The target is a WXG100 family type VII secretion target from Lentzea.

Target sequence: MADKTRIDPDQARAENARLKNIAARFQSSVDKIKADAAAKDGCWGGDKFGEAFAKGYKPGATQMLDNSGKIDEGVEGATKQIDQTITEFEKTDENNSKNL

Starting minibinder: KEKRRKLIAAVSPSEWEELFDDGKDLLDELKKLTGKSDGPSDDAPELIRLFEKMRATADKFSELAEDL

Here is the predicted structure of the unmutated complex.
Amino acid sequence: MADKTRIDPDQARAENARLKNIAARFQSSVDKIKADAAAKDGCWGGDKFGEAFAKGYKPGATQMLDNSGKIDEGVEGATKQIDQTITEFEKTDENNSKNL
Amino acid sequence: KEKRRKLIAAVSPSEWEELFDDGKDLLDELKKLTGKSDGPSDDAPELIRLFEKMRATADKFSELAEDL
């Protein structure tokens, strides 16, 4: 116990799986908004009020969806880095000396 | 006024709320993992910054709906 490194592969793997699950829920929410935005495009009408709303809403919604995609990509990259770190630690752990 | 209600109905507030709730959980878990693990670099600041940009944009949606 006292000779153990600060990395617990099983705990790190479980936490990484939790991160992946939460990321999946986030992506599902993004997908719902994407579908809704596509279905509702133009529903605000083409009059002056509809045009004013579209000018404010559509660029912002597009930007949010773009940023959401970047967050999803970044989290996917982070989970892959964590998987690699766990694998590298497990290889190194084979020459770990415990209490003799 | 009627146009404002029509425009608000065109935007589903519950879906945006769900996105922010899921985003908050994602950000919180990412912060825990990057602070607990020796392996990952501190990439979390970039992801946090992107999430904060999304929250700022969502605040503009609420302002837009109120202004109309």

Every structure here is modelled, and every verdict on binding is computed from those models rather than measured.

## Variant 1

At first pass, Ile8Lys, Ala9Asp, Met54Asn and Ala65Ile together seem to help predicted binding. In the binder's second helix, Met54 lies against the target's Phe26, Ser68 and Ile71. Asparagine instead hydrogen-bonds to the target's Asn67, Ser68 and Met64 backbone, so a small amide plausibly suits this partly polar spot. In the first helix, Asp9 adds a backbone hydrogen bond with target Lys40, while positions 8 and 65 make no lasting contact. We can't divide the credit, and all four carry forward as the parent, our running best.

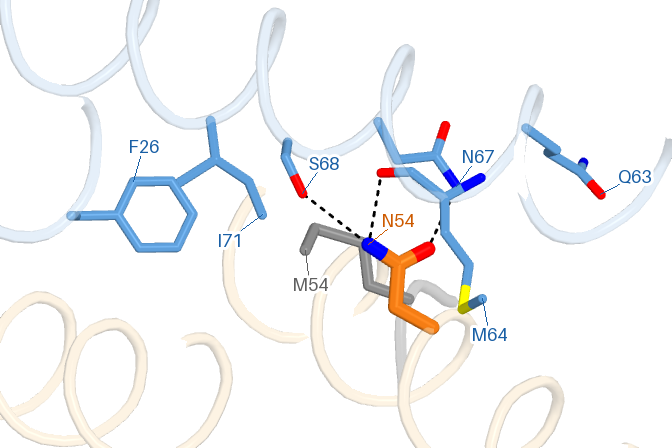
Met54Asn, with the old side chain gray, the new one orange, and target residues including Met64, Asn67 and Ser68 blue. Each close-up shows one of several predicted models, with close polar atoms joined by dashes; the discussion ignores those that don't recur across predictions.

## Variant 2

Following Asp9Glu, Trp16Tyr and Thr57Arg, the complex is predicted to be less stable. In the parent, Trp16 rests on the target's Ile33, Met64 and Leu65, and Thr57 on its Gly60 and Met64. The variant has no reliable placement, so we have no new contacts to read. A long, charged arginine may fit poorly so close to the target helix, but that is a guess. The parent stays.

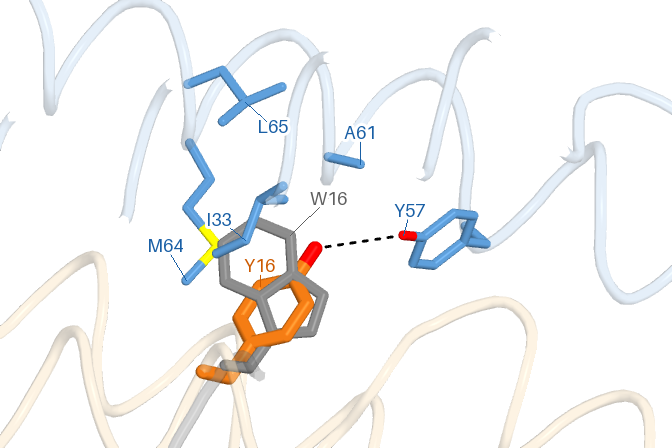
Trp16Tyr beside target Ile33, Tyr57 and Met64.

## Variant 3

For Leu33Tyr and Thr57Tyr, the prediction flags little change in affinity. Late in the first helix, Tyr33 keeps leucine's contacts with target Leu19 and Ile82 but drops Glu15. The binder's new Tyr57 adds target Gln63 to Gly60 and Met64. Both sites appear to have room for a ring, with no net benefit, and we keep the parent.

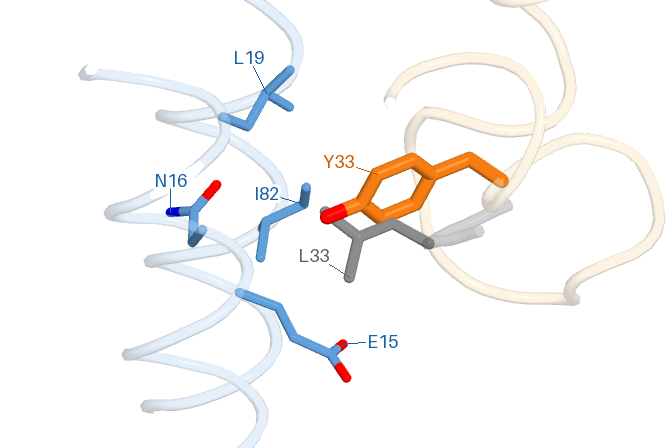
Leu33Tyr near target Leu19 and Ile82, with the old binder laid onto the new pose.

## Variant 4

The thing to know about Val11Thr, Leu19Ile, Leu47Tyr and Leu50Ile is that they weaken the modelled interaction. All four alter nonpolar contacts: Val11 with target Phe53 and Tyr57, Leu19 with the target's Phe26 to Ile33 stretch, and Leu47 and Leu50 with target Ile71. No dependable pose emerges. Added hydroxyls or altered branching may spoil the fit, but we can't tell which, and none is kept.

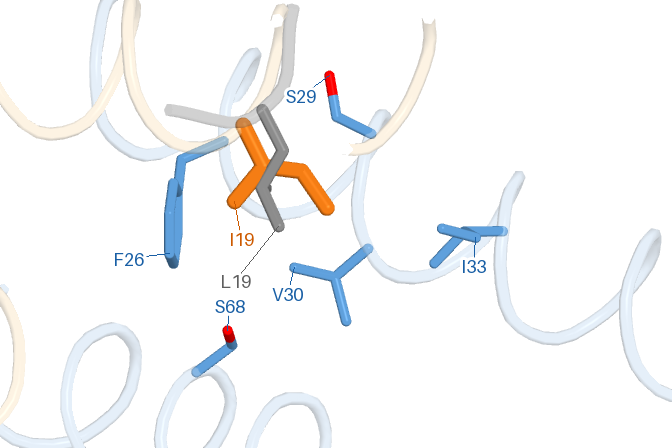
Leu19Ile among target Phe26, Ser29, Val30 and Ile33.

## Variant 5

A quick look at Gly39Leu and Phe51Ile shows better predicted binding. Gly39, in the loop between the binder's helices, has no side chain to offer, whereas leucine reaches the target's Ile7, Ala12 and Thr85. In the second helix, Phe51 only grazes target Ile71, and isoleucine settles against it. Either gain in nonpolar packing could explain the result, and both substitutions join the parent.

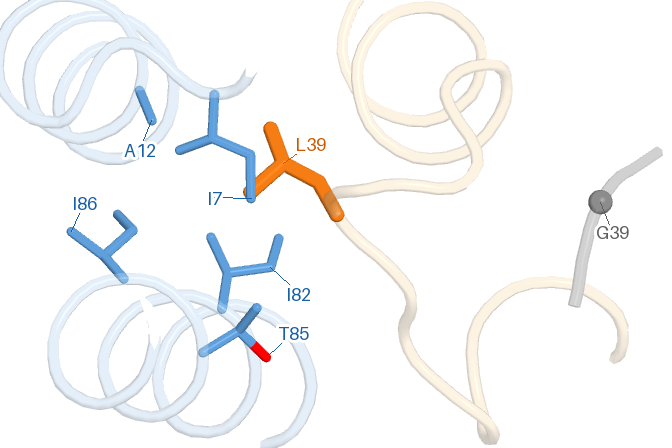
Gly39Leu near target Ile7, Ala12 and Thr85, with the old binder laid onto the new pose.

## Variant 6

After Glu2Asn, Glu15Leu and Leu68Phe, the modelled complex is more stable. The binder's Glu15, in the first helix, holds a negative charge close to target Asp36. Leucine removes that charge and lies against the target's Lys32, Ile33 and Asp36. This is the likeliest explanation, though it isn't isolated: position 2 makes no steady contact, and terminal Phe68 only brushes target Phe49 and Phe53, where leucine sat firmly on Phe53. All three carry forward.

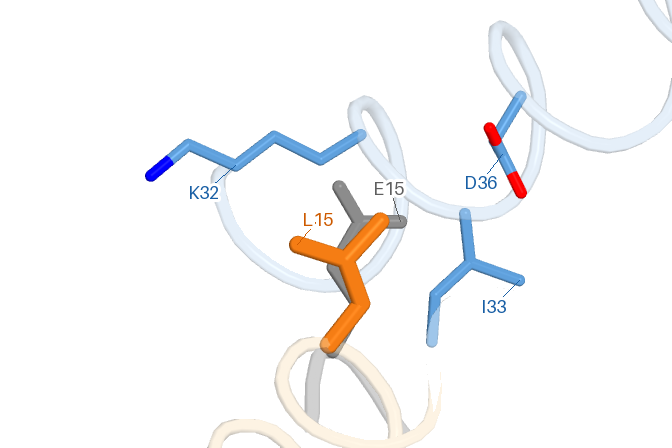
Glu15Leu beside target Lys32, Ile33 and Asp36.

## Variant 7

The flag on Asp22Pro and Phe68Leu is a possible loss of predicted affinity. Binder Asp22 forms a salt bridge with target Arg25 and a hydrogen bond with target Ser29. Proline keeps only the packing, against the target's Arg25 and Phe26. It also lacks the backbone amide hydrogen a helix relies on, so strain in the first helix is a reasonable suspect. Leu68 returns to target Phe53, but neither substitution is kept.

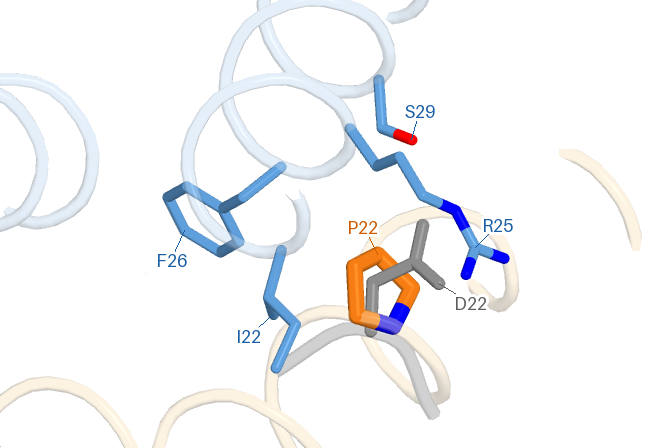
Asp22Pro beside target Arg25, Phe26 and Ser29.

## Variant 8

What matters about Leu26Phe, Leu30Phe, Leu33Met and Ile51Gln is that they weaken the predicted interaction. The new first-helix side chains find new partners: Phe26 reaches target Val75 and Thr79, Phe30 reaches target Ala78 and Ile82, and Met33 adds target Ala12 and Asn16. But position 26 leaves the target's Ala23 and Phe26, polar Gln51 scarcely meets target Ile71, and binder Trp16 loses target Tyr57 and Ala61. The extra bulk may cost fit elsewhere. The parent stands.

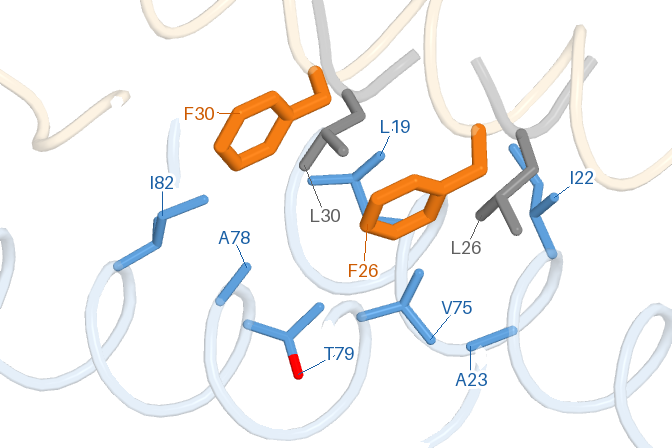
Leu26Phe and Leu30Phe among target Leu19, Ile22, Val75 and Ile82.

## Variant 9

On a quick pass, Trp16Tyr, Asp22Lys and Asp25Ile seem to hurt predicted binding. Tyr16 preserves most of tryptophan's contacts, including a hydrogen bond to target Tyr57. The larger chemical change is at target Arg25, which pairs with both binder aspartates in the parent. Now Ile25 turns to target Ile22, and Lys22 puts a positive charge beside the arginine. That reversal probably contributes, and we keep the parent.

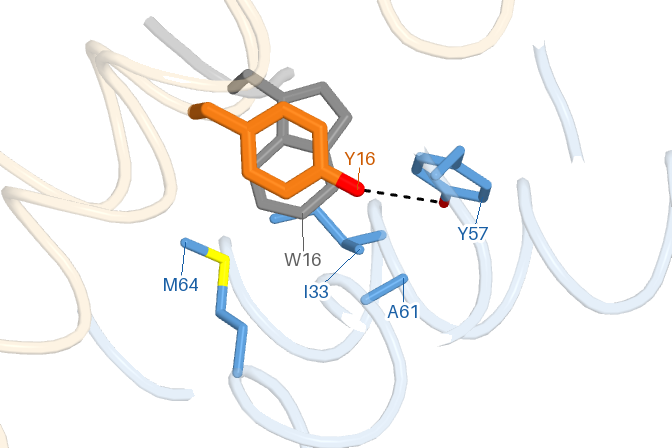
Trp16Tyr among target Ile33, Tyr57, Ala61 and Met64.

## Variant 10

Following Asp9His, Leu30Val, Lys36Gln and Leu39Ala, the complex is predicted to be about equally stable. Where Asp9 skims target Lys40, histidine lies against target Trp44 and Phe49, with a backbone hydrogen bond to Trp44. Meanwhile, Val30 draws back from target Leu19, Ala39 gives up leucine's light loop contacts, and Gln36 just reaches target Gln11 and Glu15. Gains and losses may cancel, and nothing carries forward.

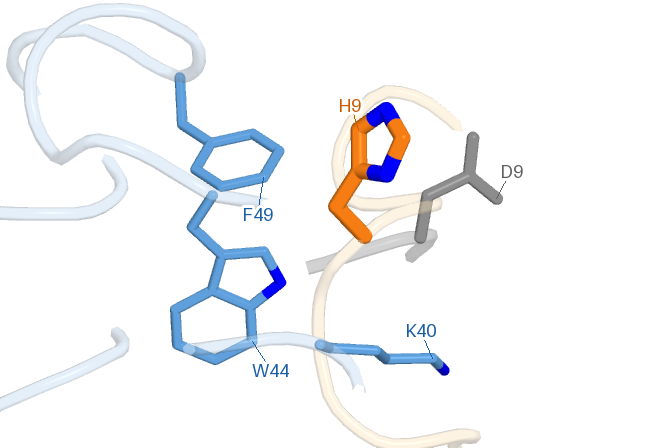
Asp9His near target Lys40, Trp44 and Phe49, with the old binder laid onto the new pose.

## Variant 11

For Leu15Tyr, Glu29Ser, Ser37Thr and Phe61Met, the prediction flags a possible affinity gain. Replacing binder Glu29 sacrifices a salt bridge with target Arg18 but removes a like charge near target Glu15. Thr37 gains a contact with target Ile7, perhaps through its extra methyl group. Tyr15 keeps leucine's partners, and Met61 stays on target Tyr57 and Gly60 while leaving Ala61. The contacts single out no cause. All four enter the parent.

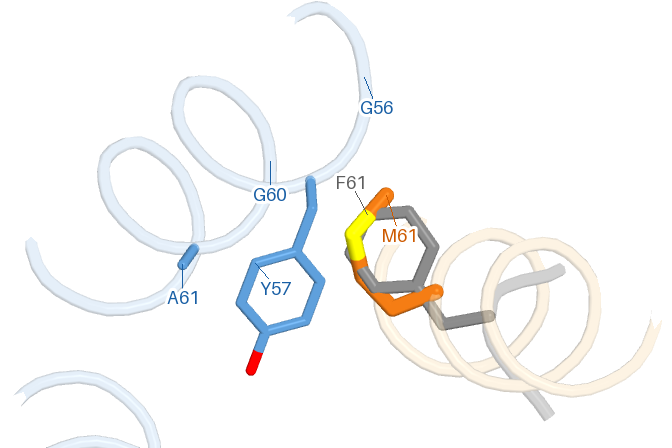
Phe61Met beside target Gly56, Tyr57, Gly60 and Ala61.

## Variant 12

The point about Arg4Lys, Pro40Asp and Leu64Ile is that they weaken the computed interaction. Late in the second helix, Leu64 spans the target's Phe53, Gly56 and Tyr57, while isoleucine retains only Phe53. Position 4 makes no steady contact, and position 40 only a glancing one, though losing proline may loosen the loop. The binder also sits differently, which makes blame hard to assign. The parent remains.

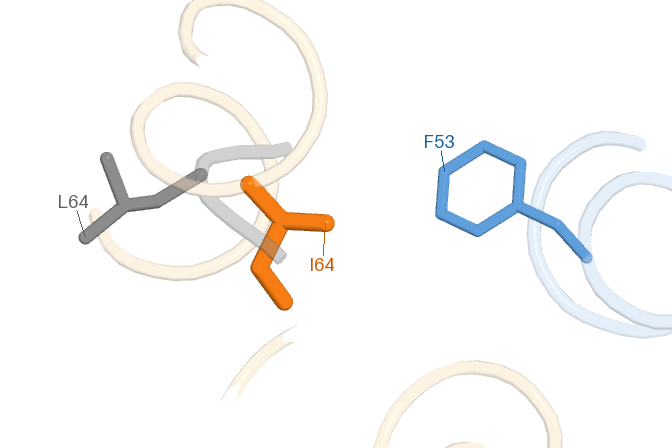
Leu64Ile beside target Phe53, with the old binder laid onto the new pose.

## Variant 13

At a glance, Trp16Tyr and Asp22Ile seem neutral for predicted binding. Tyr16 again keeps the hydrogen bond to target Tyr57. Ile22 gives up aspartate's polar bonds but stays against target Arg25 and Phe26. So that salt bridge appears dispensable, which suggests that Variant 9 suffers more from the added lysine or the loss of binder Asp25. We stay with the parent.

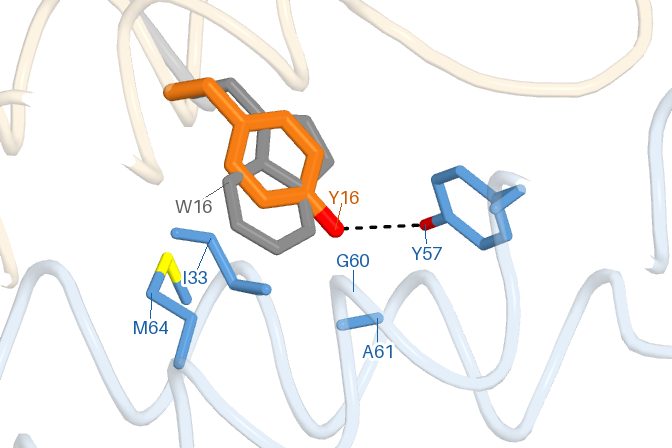
Trp16Tyr with target Ile33, Tyr57, Gly60, Ala61 and Met64.

## Variant 14

With Leu39Phe and Phe68Ser, the modelled complex is about as stable as before. In the parent, Leu39 meets target Ile7, Ile82 and Thr85, and Phe68 meets target Phe49, Gly50 and Phe53. Neither replacement holds a steady contact, so the contacts don't explain the tie. These loop positions may contribute less than their packing suggests. The parent is unchanged.

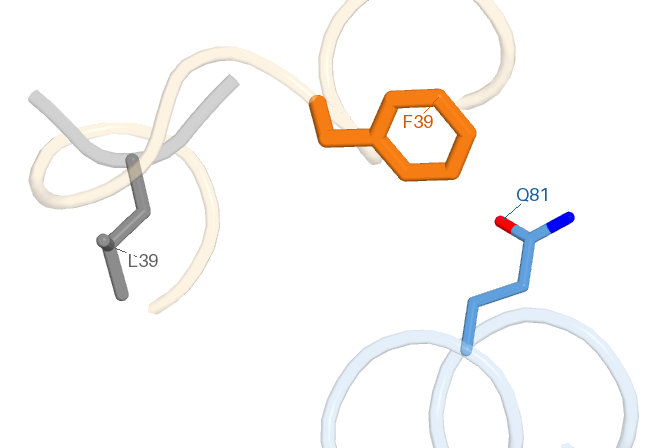
Leu39Phe near target Gln81, with the old binder laid onto the new pose.

## Variant 15

The flag on Arg4Lys, Asp22Ile, Leu33Val and Pro45Arg is that predicted affinity seems unmoved. Ile22 again keeps aspartate's packing without its polar bonds. The shorter Val33 holds target Glu15 and Ile82 but loses Asn16, and positions 4 and 45 have no lasting target partner before or after. These sites look tolerant, and the parent continues.

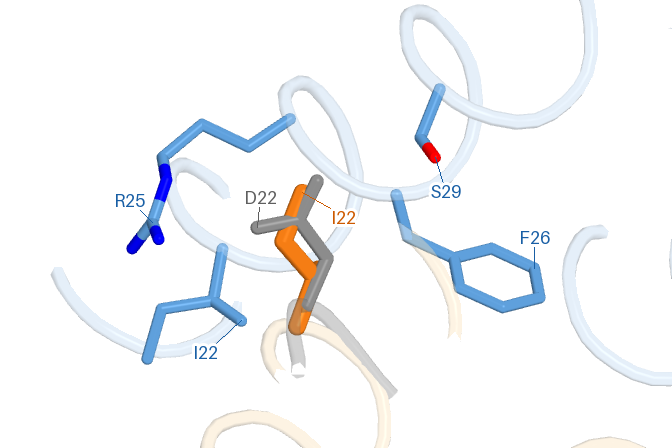
Asp22Ile beside target Ile22, Arg25, Phe26 and Ser29.

## Variant 16

The thing to know about Asp9Leu, Val11Glu and Leu33Val is that they strengthen the predicted interaction. Asp9 hardly reaches target Lys40, while leucine nestles against the target's Lys40, Cys43 and Phe53. Glu11 gives up valine's contacts with target Trp44 and Tyr57, but binder Arg5 now engages that tryptophan and forms a salt bridge with target Asp47. Val33 trades target Asn16 for Leu19. Since valine also appears in the neutral Variant 15, the rearrangement early in the first helix is the likelier cause. All three are kept.

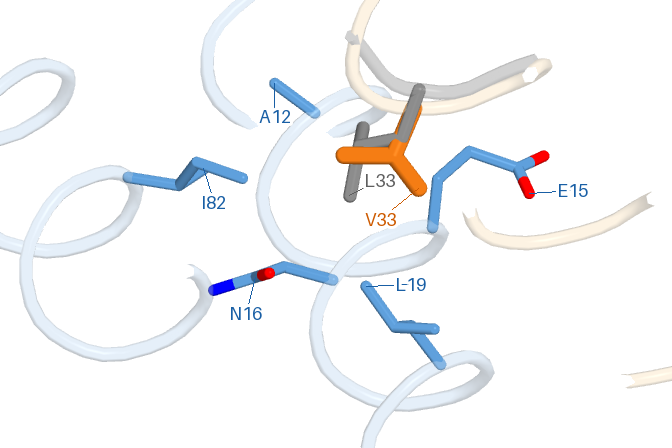
Leu33Val among target Glu15, Leu19 and Ile82.

## Variant 17

Following Leu26Asn, Leu30Met, Leu47Phe and Leu50Val, the complex is predicted to be less stable. Binder Leu26 covers the target's Ile22, Ala23 and Phe26. In a shifted pose, Asn26 hydrogen-bonds to target Glu15, and Met30 leaves target Leu19 for Glu15, Asn16 and Ile82. Phe47 spreads from around target Ile71 onto Leu26's former patch, and Val50 adds target Phe26. Polarity and bulk in this nonpolar core may push the binder out of register. The parent stays.

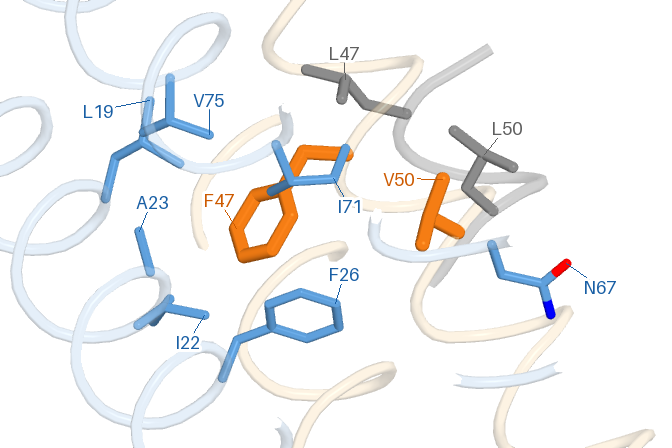
Leu47Phe and Leu50Val among target Ile22, Phe26, Asn67 and Ile71.

## What the target asks of a binder

Variant 16 is the overall best, with predicted binding far better than the starting design's.

Its sequence: KNKRRKLKLAESPSYWEELFDDGKDLLDSLKKVTGKTDLPSDDAPELIRLIEKNRATADKMSELIEDF

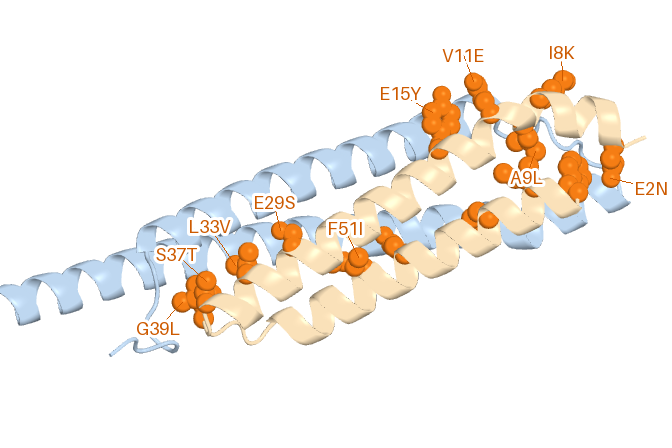
The whole final complex, with the target pale blue, the binder pale orange and side chains that differ from the start as orange spheres.

The predictions favor an aliphatic core, with binder leucines at 19, 26, 30, 47 and 50 and isoleucine at 51, covering the target's Leu19, Ile22, Phe26, Ile33 and Ile71. Beside it, they favor tryptophan or tyrosine at 16, hydrogen-bonded to target Tyr57, and leucine at 9 and 64 around target Phe53.

Among the binder's polar residues, they favor Asn54 facing target Asn67 and Ser68, Asp25 near target Arg25, and Arg5 near target Asp47. Uncharged residues at binder positions 15 and 29 appear to suit the neighboring target acids. Position 22 accepts aspartate or isoleucine, and 33, 39 and 68 look permissive.

Because the substitutions come in groups, these preferences are inferences. With that caution, the predictions favor avoiding proline or lysine at 22, like charges facing each other, and several bulky or polar replacements in the core at once.